The target was a glutaredoxin family protein from Providencia.

Target sequence: MTLTPQPPILIYTTPTCPDCKLLKEWLVKEQLSFEERDLTDPQIMAEAKARTGVRVAPITLIGEHIFYGTFSSQKPSIMAILKQATTKN

Starting minibinder sequence: SSEEEEINDIMQVIRVVADREGIKLSEEKIERIARILYRKYGKDGDLEKYFWNIYSPENREFLRDVLRLARKFA

Predicted starting complex, target first:
């Protein structure tokens, strides 16, 4: 077992976003730590726009990678990056 | 430009909403829908309240317009 340092996962979400709920539930189920920032805060909204150029929730940042869109469209890409980080040995 | 940037932002919303609903749209049609929405809502001066928070109850009219146009142009 490798307790590989997981790359930091940051998600930008809103309370009413159905894909945000799905993303968080999946991350919790997979026991992946993440930081969440709430886009209903105008300062967080401005931060997310400046960092990513993305205007939809959820937004997932892992290292230098930015994922957005529905959870179902993000999931395979997130899995690929996380598997790459955990299996490089 | 500010207008083109906002149109690109609306296009992102349309892509996500359409994808969630299983509606297939060409990029050309997505842009056409975005320009229609910009003309209707862009005079408010703060389109950002419609984007990330699209599924909030106070944005229900905007979401209904997105869905109606997406289905019309599909």
């Amino acid at each position: 077992m490798t307790l590989t340092p997981q790359p930091p996962i940051l998600i930008y979400t809103t309370p009413t976003c159905p894909d945000c709920k799905l993303l968080k539930e999946w991350l919790v189920k997979e026991q992946l730590s993440f930081e969440e920032r709430d886009l209903t805060d105008p300062q967080i909204m401005a931060e997310a726009k400046a960092r990513t150029g993305v205007r939809v929730a959820p937004i997932t940042l892992i290292g230098e990678h930015i994922f957005y869109g529905t959870f179902s469209s993000q999931k395979p890409s997130i899995m690929a990056i996380l598997k790459q980080a955990t299996t490089k040995n | 430009s500010s207008e083109e940037e906002e149109i690109n932002d609306i296009m992102q919303v349309i892509r996500v909403v359409a994808d969630r609903e299983g509606i297939k749209l060409s990029e050309e049609k997505i842009e056409r829908i975005a320009r229609i929405l910009y003309r209707k809502y862009g005079k408010d001066g703060d389109l950002e309240k419609y984007f990330w928070n699209i599924y909030s109850p106070e944005n229900r009219e905007f979401l209904r317009d997105v869905l109606r146009l997406a289905r019309k142009f599909a």

All structures and binding outcomes described here were predicted computationally rather than measured.

## Mutant 1

The starting design, the first reference, was mutated from E to D at position 48. In helix 3, E48 had formed salt bridges with target K49 and R55 and rested against R55. When this mutation was made, predicted binding stayed about level, and the reference stood. The shorter aspartate lost the packing but kept the salt bridges, suggesting that charge mattered more than length.

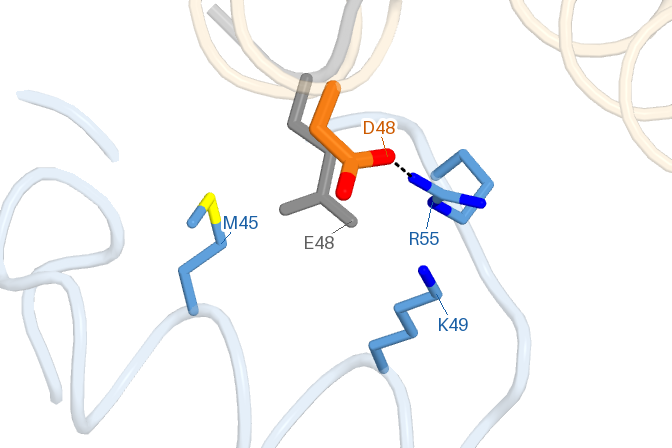
E to D at position 48, with the old side chain in gray, the new one in orange, and target M45, K49 and R55 in blue. Here and below, any dashes link polar atoms that lie close in one sampled model; a bond that most other predictions lack is treated as absent in the text.

## Mutant 2

This mutant combined D to Q at position 9, R to F at position 20 and Y to V at position 55. Binder D9 had paired with target R55 and binder R20 with target D19, while R20 and Y55 both touched target P18. With these mutations, the binder's predicted hold loosened sharply, and they were dropped. No reliable pose emerged. Removing complementary charges may have contributed, but the individual effects could not be separated.

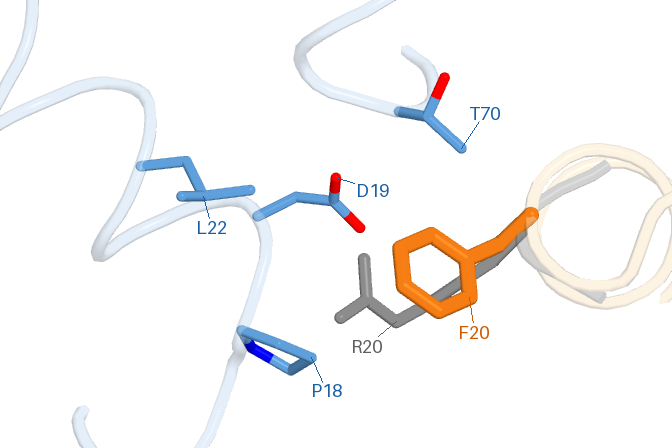
R to F at position 20, overlaid on the reference pose beside target P18, D19, L22 and T70.

## Mutant 3

The mutations were V to I at position 16 and Y to E at position 55. Binder V16 had lain against target V56 and G69, and Y55 against target P18. This binder was predicted to underperform the reference by a wide margin and was discarded. It could not be placed on the target with confidence. Crowding at position 16 and a charge beside the nonpolar proline were both possible causes.

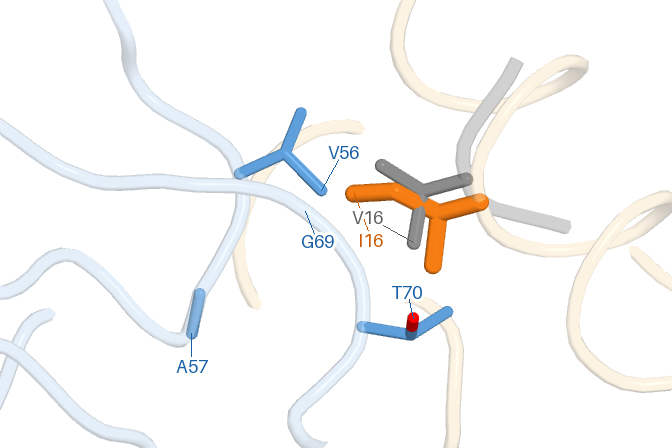
V to I at position 16, with target V56, A57, G69 and T70.

## Mutant 4

Helix 3 was changed from W to Y at position 52. The tryptophan had contacted target L39, M45, K49, V54, R55 and V56, with a backbone-to-backbone hydrogen bond to R55. The mutation was predicted to favor complex formation, and this mutant became the reference. Tyrosine preserved most of those contacts and added hydrogen bonds to target R55 and the backbone of target K49 and V54. A ring tipped with a hydroxyl probably suited a pocket that mixed nonpolar side chains with exposed backbone.

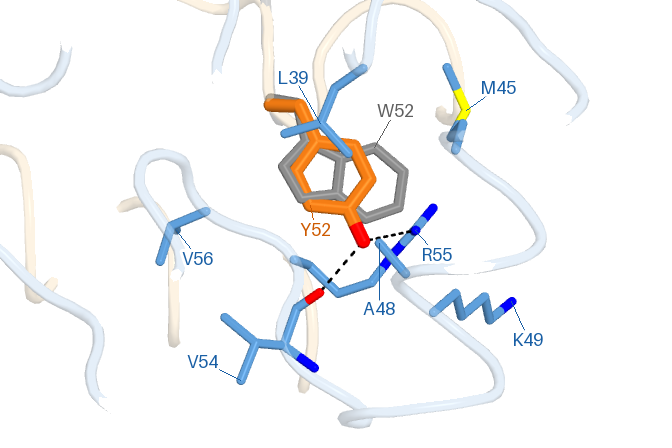
W to Y at position 52, among target L39, M45, A48, K49, V54, R55 and V56.

## Mutant 5

The mutation Y to W at position 55 enlarged a loop residue that had leaned on target P18. When it was introduced, modelled binding held roughly steady, so tyrosine was retained. Tryptophan spread across target T16, C17 and P18, but the smaller ring apparently already supplied the useful packing.

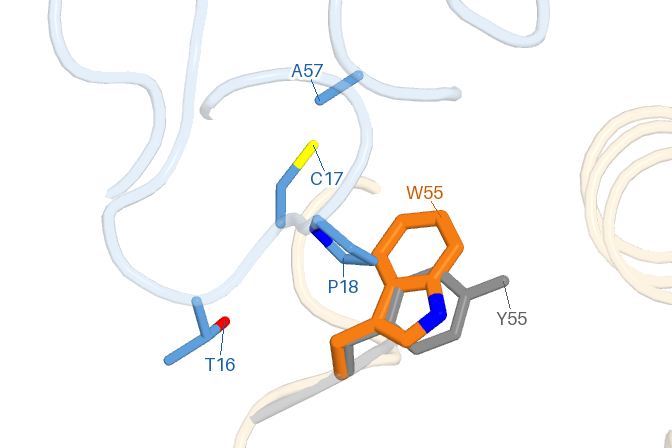
Y to W at position 55, with target T16, C17, P18 and A57.

## Mutant 6

The binder was changed from K to Y at position 49, a helix 3 site with no persistent target contact. With this change made, predicted binding went down, and lysine was kept. The tyrosine also made no lasting contact, although binder Y55 now reached target T16. The contacts did not explain the decline.

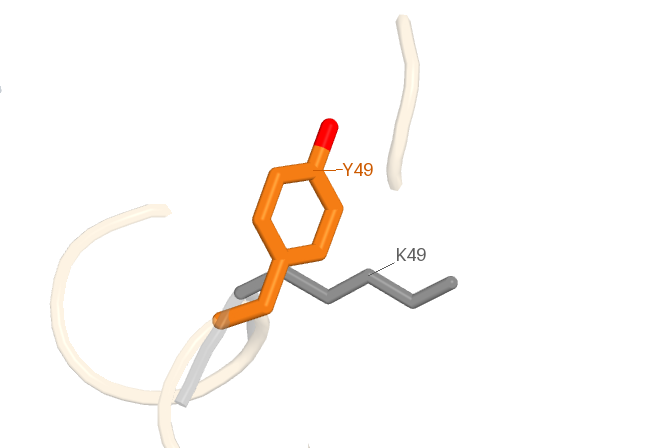
K to Y at binder position 49, with no target residue near enough to show.

## Mutant 7

This mutant carried E to F at position 5, V to P at position 16 and E to K at position 48. Both glutamates had paired with target K49, E48 also with target R55, and V16 had touched target V56 and G69. With these mutations, the computed hold on the target slackened greatly, and none was kept.

Proline preserved the valine's contacts, but the salt bridges vanished, as did hydrogen bonds from binder Y52 to target R55 and the target K49 backbone. Charge repulsion and distortion of helix 1 by proline were plausible causes, though neither was isolated.

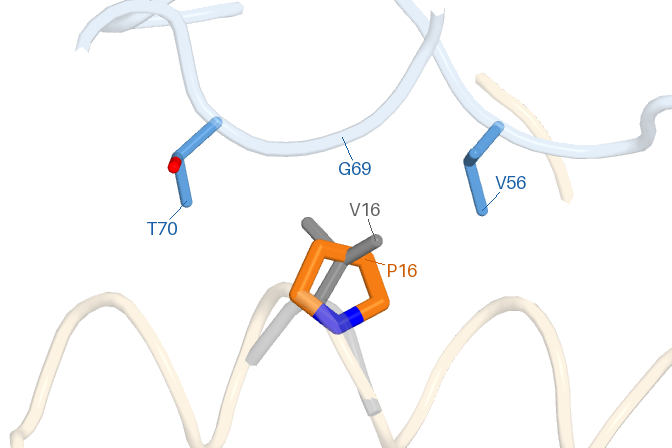
V to P at position 16, with target V56, G69 and T70.

## Mutant 8

The mutation I to L at position 10 altered a helix 1 residue that had not consistently touched the target. The resulting binder was predicted to outbind the reference and replaced it. Leucine made no regular contact either, so the interface offered no explanation, although packing within the binder may have improved.

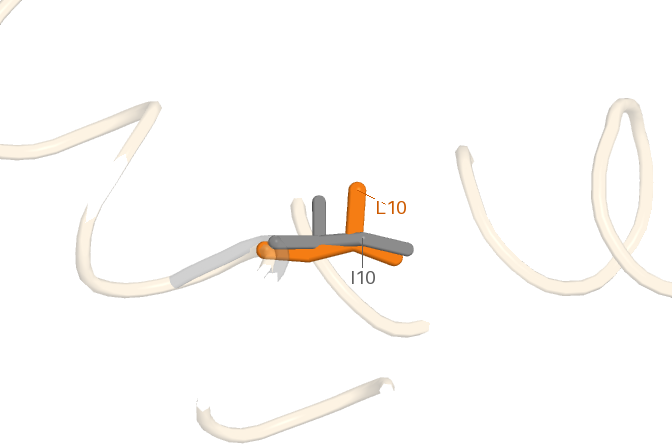
I to L at position 10, with no target residue close enough to draw.

## Mutant 9

Here Y to F at position 52 accompanied Y to D at position 55. Binder Y52 had packed and hydrogen-bonded in the pocket around target L39, M45 and V54, while Y55 had covered target T16 and P18. The pair was predicted to strongly disfavor complex formation and was rejected.

Phenylalanine additionally reached target A57 and I59 but kept only the backbone-to-backbone hydrogen bond. Binder D55 touched only P18, binder R20 lost target P18 and D19, and Q12 stopped packing against target R55. Either the missing hydroxyl or the loop's lost ring could have been responsible.

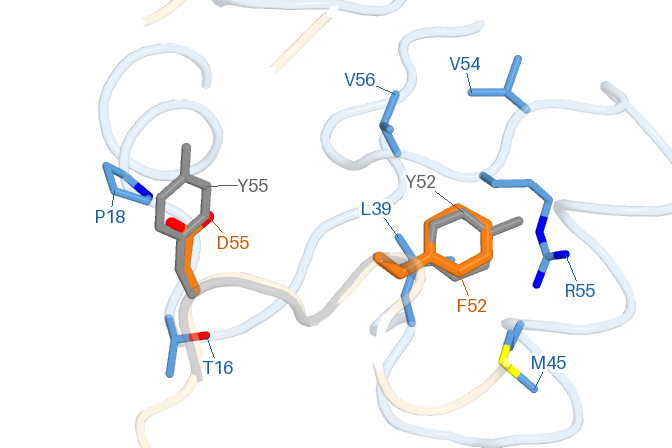
Y to F at position 52 and Y to D at position 55, with target T16, P18, L39, M45 and V54 to V56.

## Mutant 10

Helix 1 received V to T at position 16 and D to Y at position 19. Binder V16 had contacted target V56 and G69, and binder D19 had packed against and hydrogen-bonded to target T70. Introducing both gave much looser predicted binding, and the reference stood.

Threonine lost target V56. Tyrosine lay against target T70 and S73 without the hydrogen bond, and binder R20 also reached T70. The added packing apparently could not make up for the lost interactions.

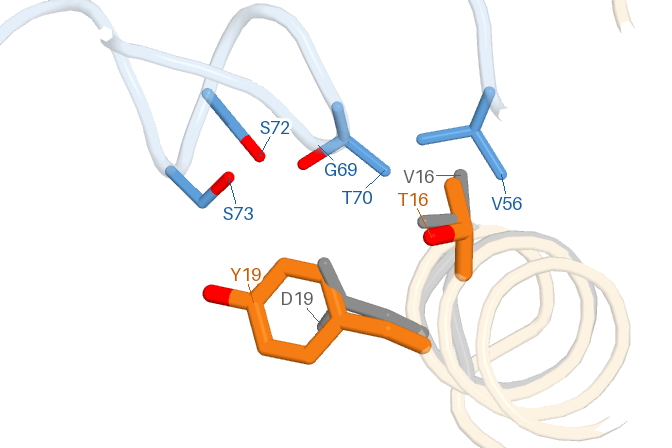
V to T at position 16 and D to Y at position 19, with target V56, G69, T70, S72 and S73.

## Mutant 11

The mutation Y to W at position 52 restored the starting residue where tyrosine had hydrogen-bonded to target K49, V54 and R55. When it was made, predicted binding fell steeply, so Y52 stayed. Tryptophan touched only target L39, M45 and R55, without hydrogen bonds, and binder E5 lost its salt bridge to target K49. The bulkier ring probably fitted less well, consistent with mutant 4, although the gap was larger in this binder, which carried L10.

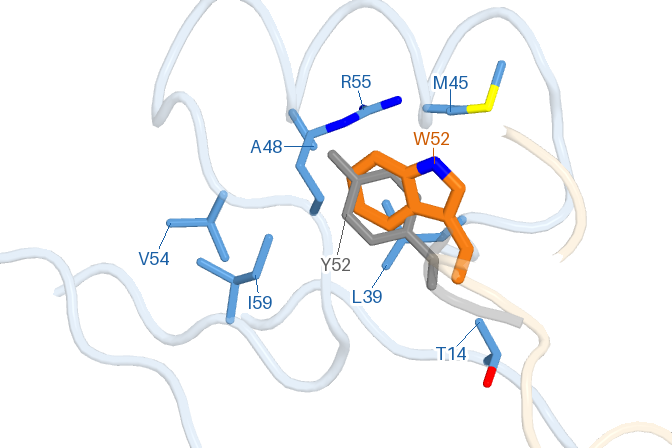
Y to W at position 52, with target T14, L39, M45, A48, V54, R55 and I59.

## Mutant 12

The mutation E to M at position 48 replaced a salt-bridge partner of target K49 and R55. With it, the binder's modelled hold loosened, and it was not adopted. Methionine rested against target M45 and R55, and binder D9 gained a salt bridge to target K49, but Y52 lost some hydrogen bonding and Q12 its packing against R55. Together with the tolerated aspartate, this suggested a preference for negative charge here.

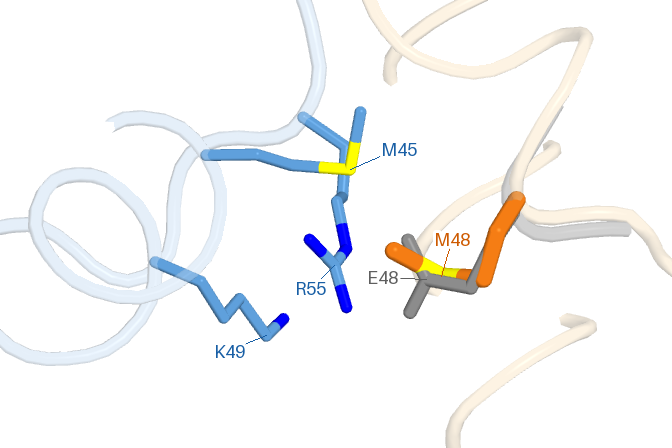
E to M at position 48, with target M45, K49 and R55.

## Mutant 13

Helix 3 received F to M at position 51 and N to Q at position 53. Binder F51 had pressed against target R55, while N53 had only grazed target T14, T16 and T40. This binder was computed to outbind the reference, and both mutations were carried forward.

Methionine kept the R55 contact, and glutamine brushed target T14, T40 and M45. Binder V16 lost target G69, and Y52 lost its hydrogen bond to the target K49 backbone. These contacts did not account for the gain, and neither mutation could be credited alone.

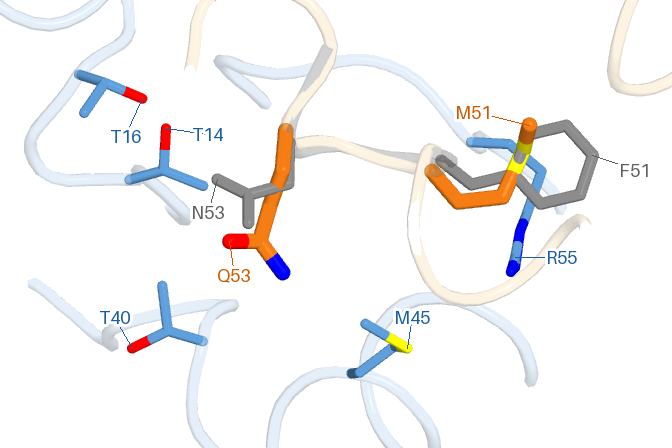
F to M at position 51 and N to Q at position 53, with target T14, T16, T40, M45 and R55.

## Mutant 14

The mutations were Q to A at position 12, D to E at position 19 and Y to I at position 52. Binder Q12 had hydrogen-bonded to the backbone of target G53 and R55, binder D19 had bonded to target T70, and Y52 had filled the pocket beside target V54. The set was predicted to heavily disfavor complex formation and was dropped.

All these hydrogen bonds disappeared, and isoleucine reached only target L39, M45 and R55, while neighboring contacts rearranged. Lost polar bonds and an underfilled pocket may both have contributed.

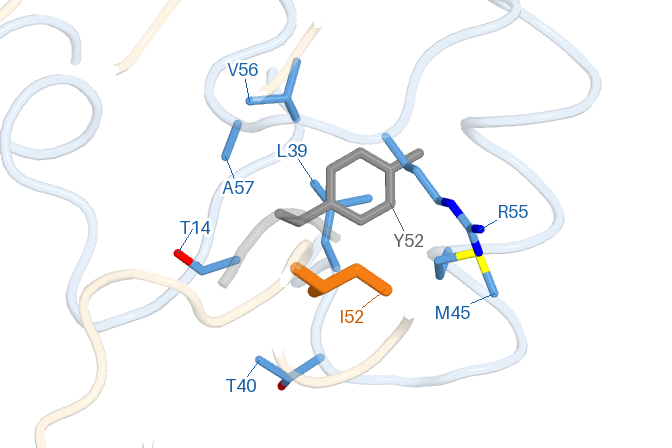
Y to I at position 52, with target T14, L39, T40, M45, R55, V56 and A57.

## Mutant 15

The mutation I to V at position 7 shortened a helix 1 side chain with no sustained target contact. Introducing it left predicted binding about the same, and isoleucine was retained. Valine likewise stayed out of the interface, which probably explained the tolerance.

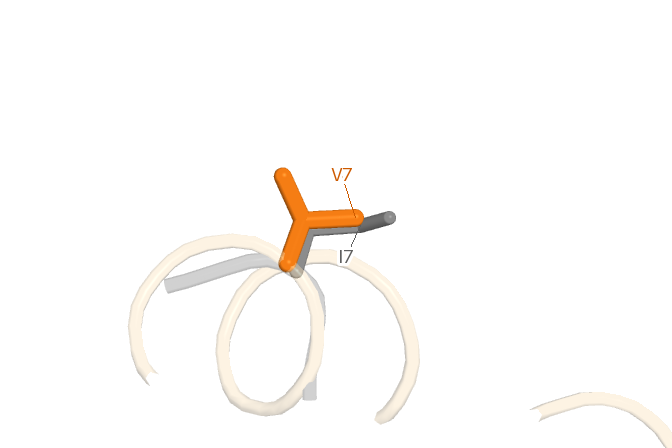
I to V at position 7, with no target residue within drawing range.

## Mutant 16

This mutant combined E to D at position 6, D to K at position 46 and E to D at position 48. Of the original residues, only E48 had steadily engaged the target, through a salt bridge to R55. When these mutations were made, predicted binding went up, and the mutant became the reference.

Binder D6 paired with target R55 and D48 with target K49 and R55, while K46 made no lasting contact. Binder Q12 traded its hydrogen bonds for packing against target Y68, V16 regained target G69, binder K49 reached target M45, and E5 lost its salt bridge. Better placement of acids around target R55 may have helped, although D48 alone had been neutral in the starting design.

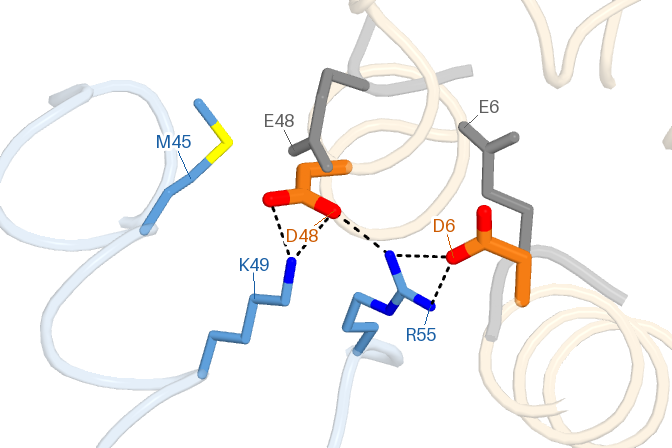
E to D at positions 6 and 48, with target M45, K49 and R55.

## Mutant 17

The mutation Q to M at position 12 replaced a residue that now lay against target Y68. With it, the binder's predicted hold was essentially unchanged, and glutamine stayed. Methionine made the same contact, suggesting that a polar side chain was not required in this pose.

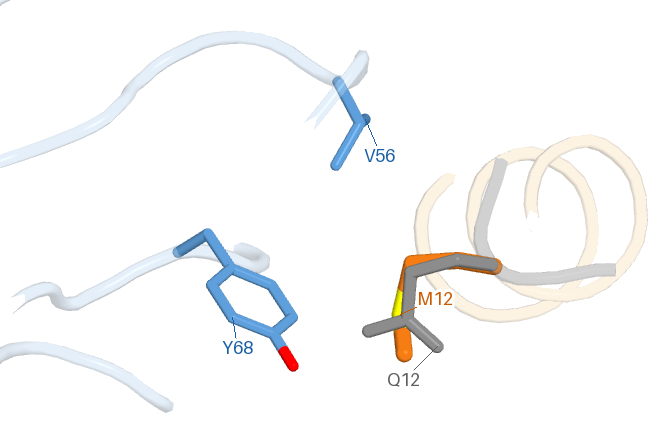
Q to M at position 12, with target V56 and Y68.

## Final design and target preferences

Mutant 16 was the best design overall and was predicted to bind far better than the start. Its accumulated mutations gave it D6, L10, K46, D48, M51, Y52 and Q53.

Final sequence: SSEEEDINDLMQVIRVVADREGIKLSEEKIERIARILYRKYGKDGKLDKYMYQIYSPENREFLRDVLRLARKFA

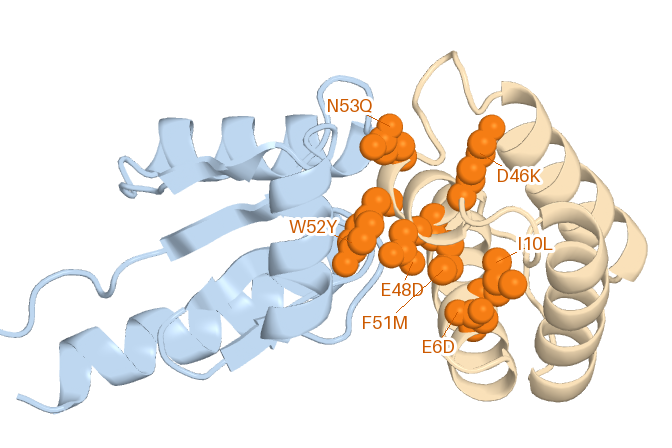
The final complex, with the target in pale blue, the binder in pale orange and side chains that differ from the start as orange spheres.

The predictions most clearly favored tyrosine at binder position 52, where it packed among target L39, M45, V54 and R55 and hydrogen-bonded to the backbone of target K49 and V54. They also favored acids facing target K49 and R55, supplied by binder positions 6, 9 and 48, although only position 48 was tested alone. Leucine was preferred at position 10, away from the interface, and M51 and Q53 were favored when introduced together.

The remaining modelled interface rested on small nonpolar side chains at binder positions 13 and 16 against target V56, an aspartate at position 19 bonded to target T70, and an arginine at position 20 paired with target D19. An aromatic ring at position 55, either tyrosine or tryptophan, covered target P18, and the backbone of that binder loop bonded to target T16.

The predictions argued against tryptophan at position 52, methionine at position 48 and tyrosine at binder position 49. Designs also fared poorly with phenylalanine or isoleucine at position 52, lysine at position 48, a nonaromatic residue at position 55, or replacements for binder E5, D9, V16, D19 or R20, but those cautions rested only on combined mutations.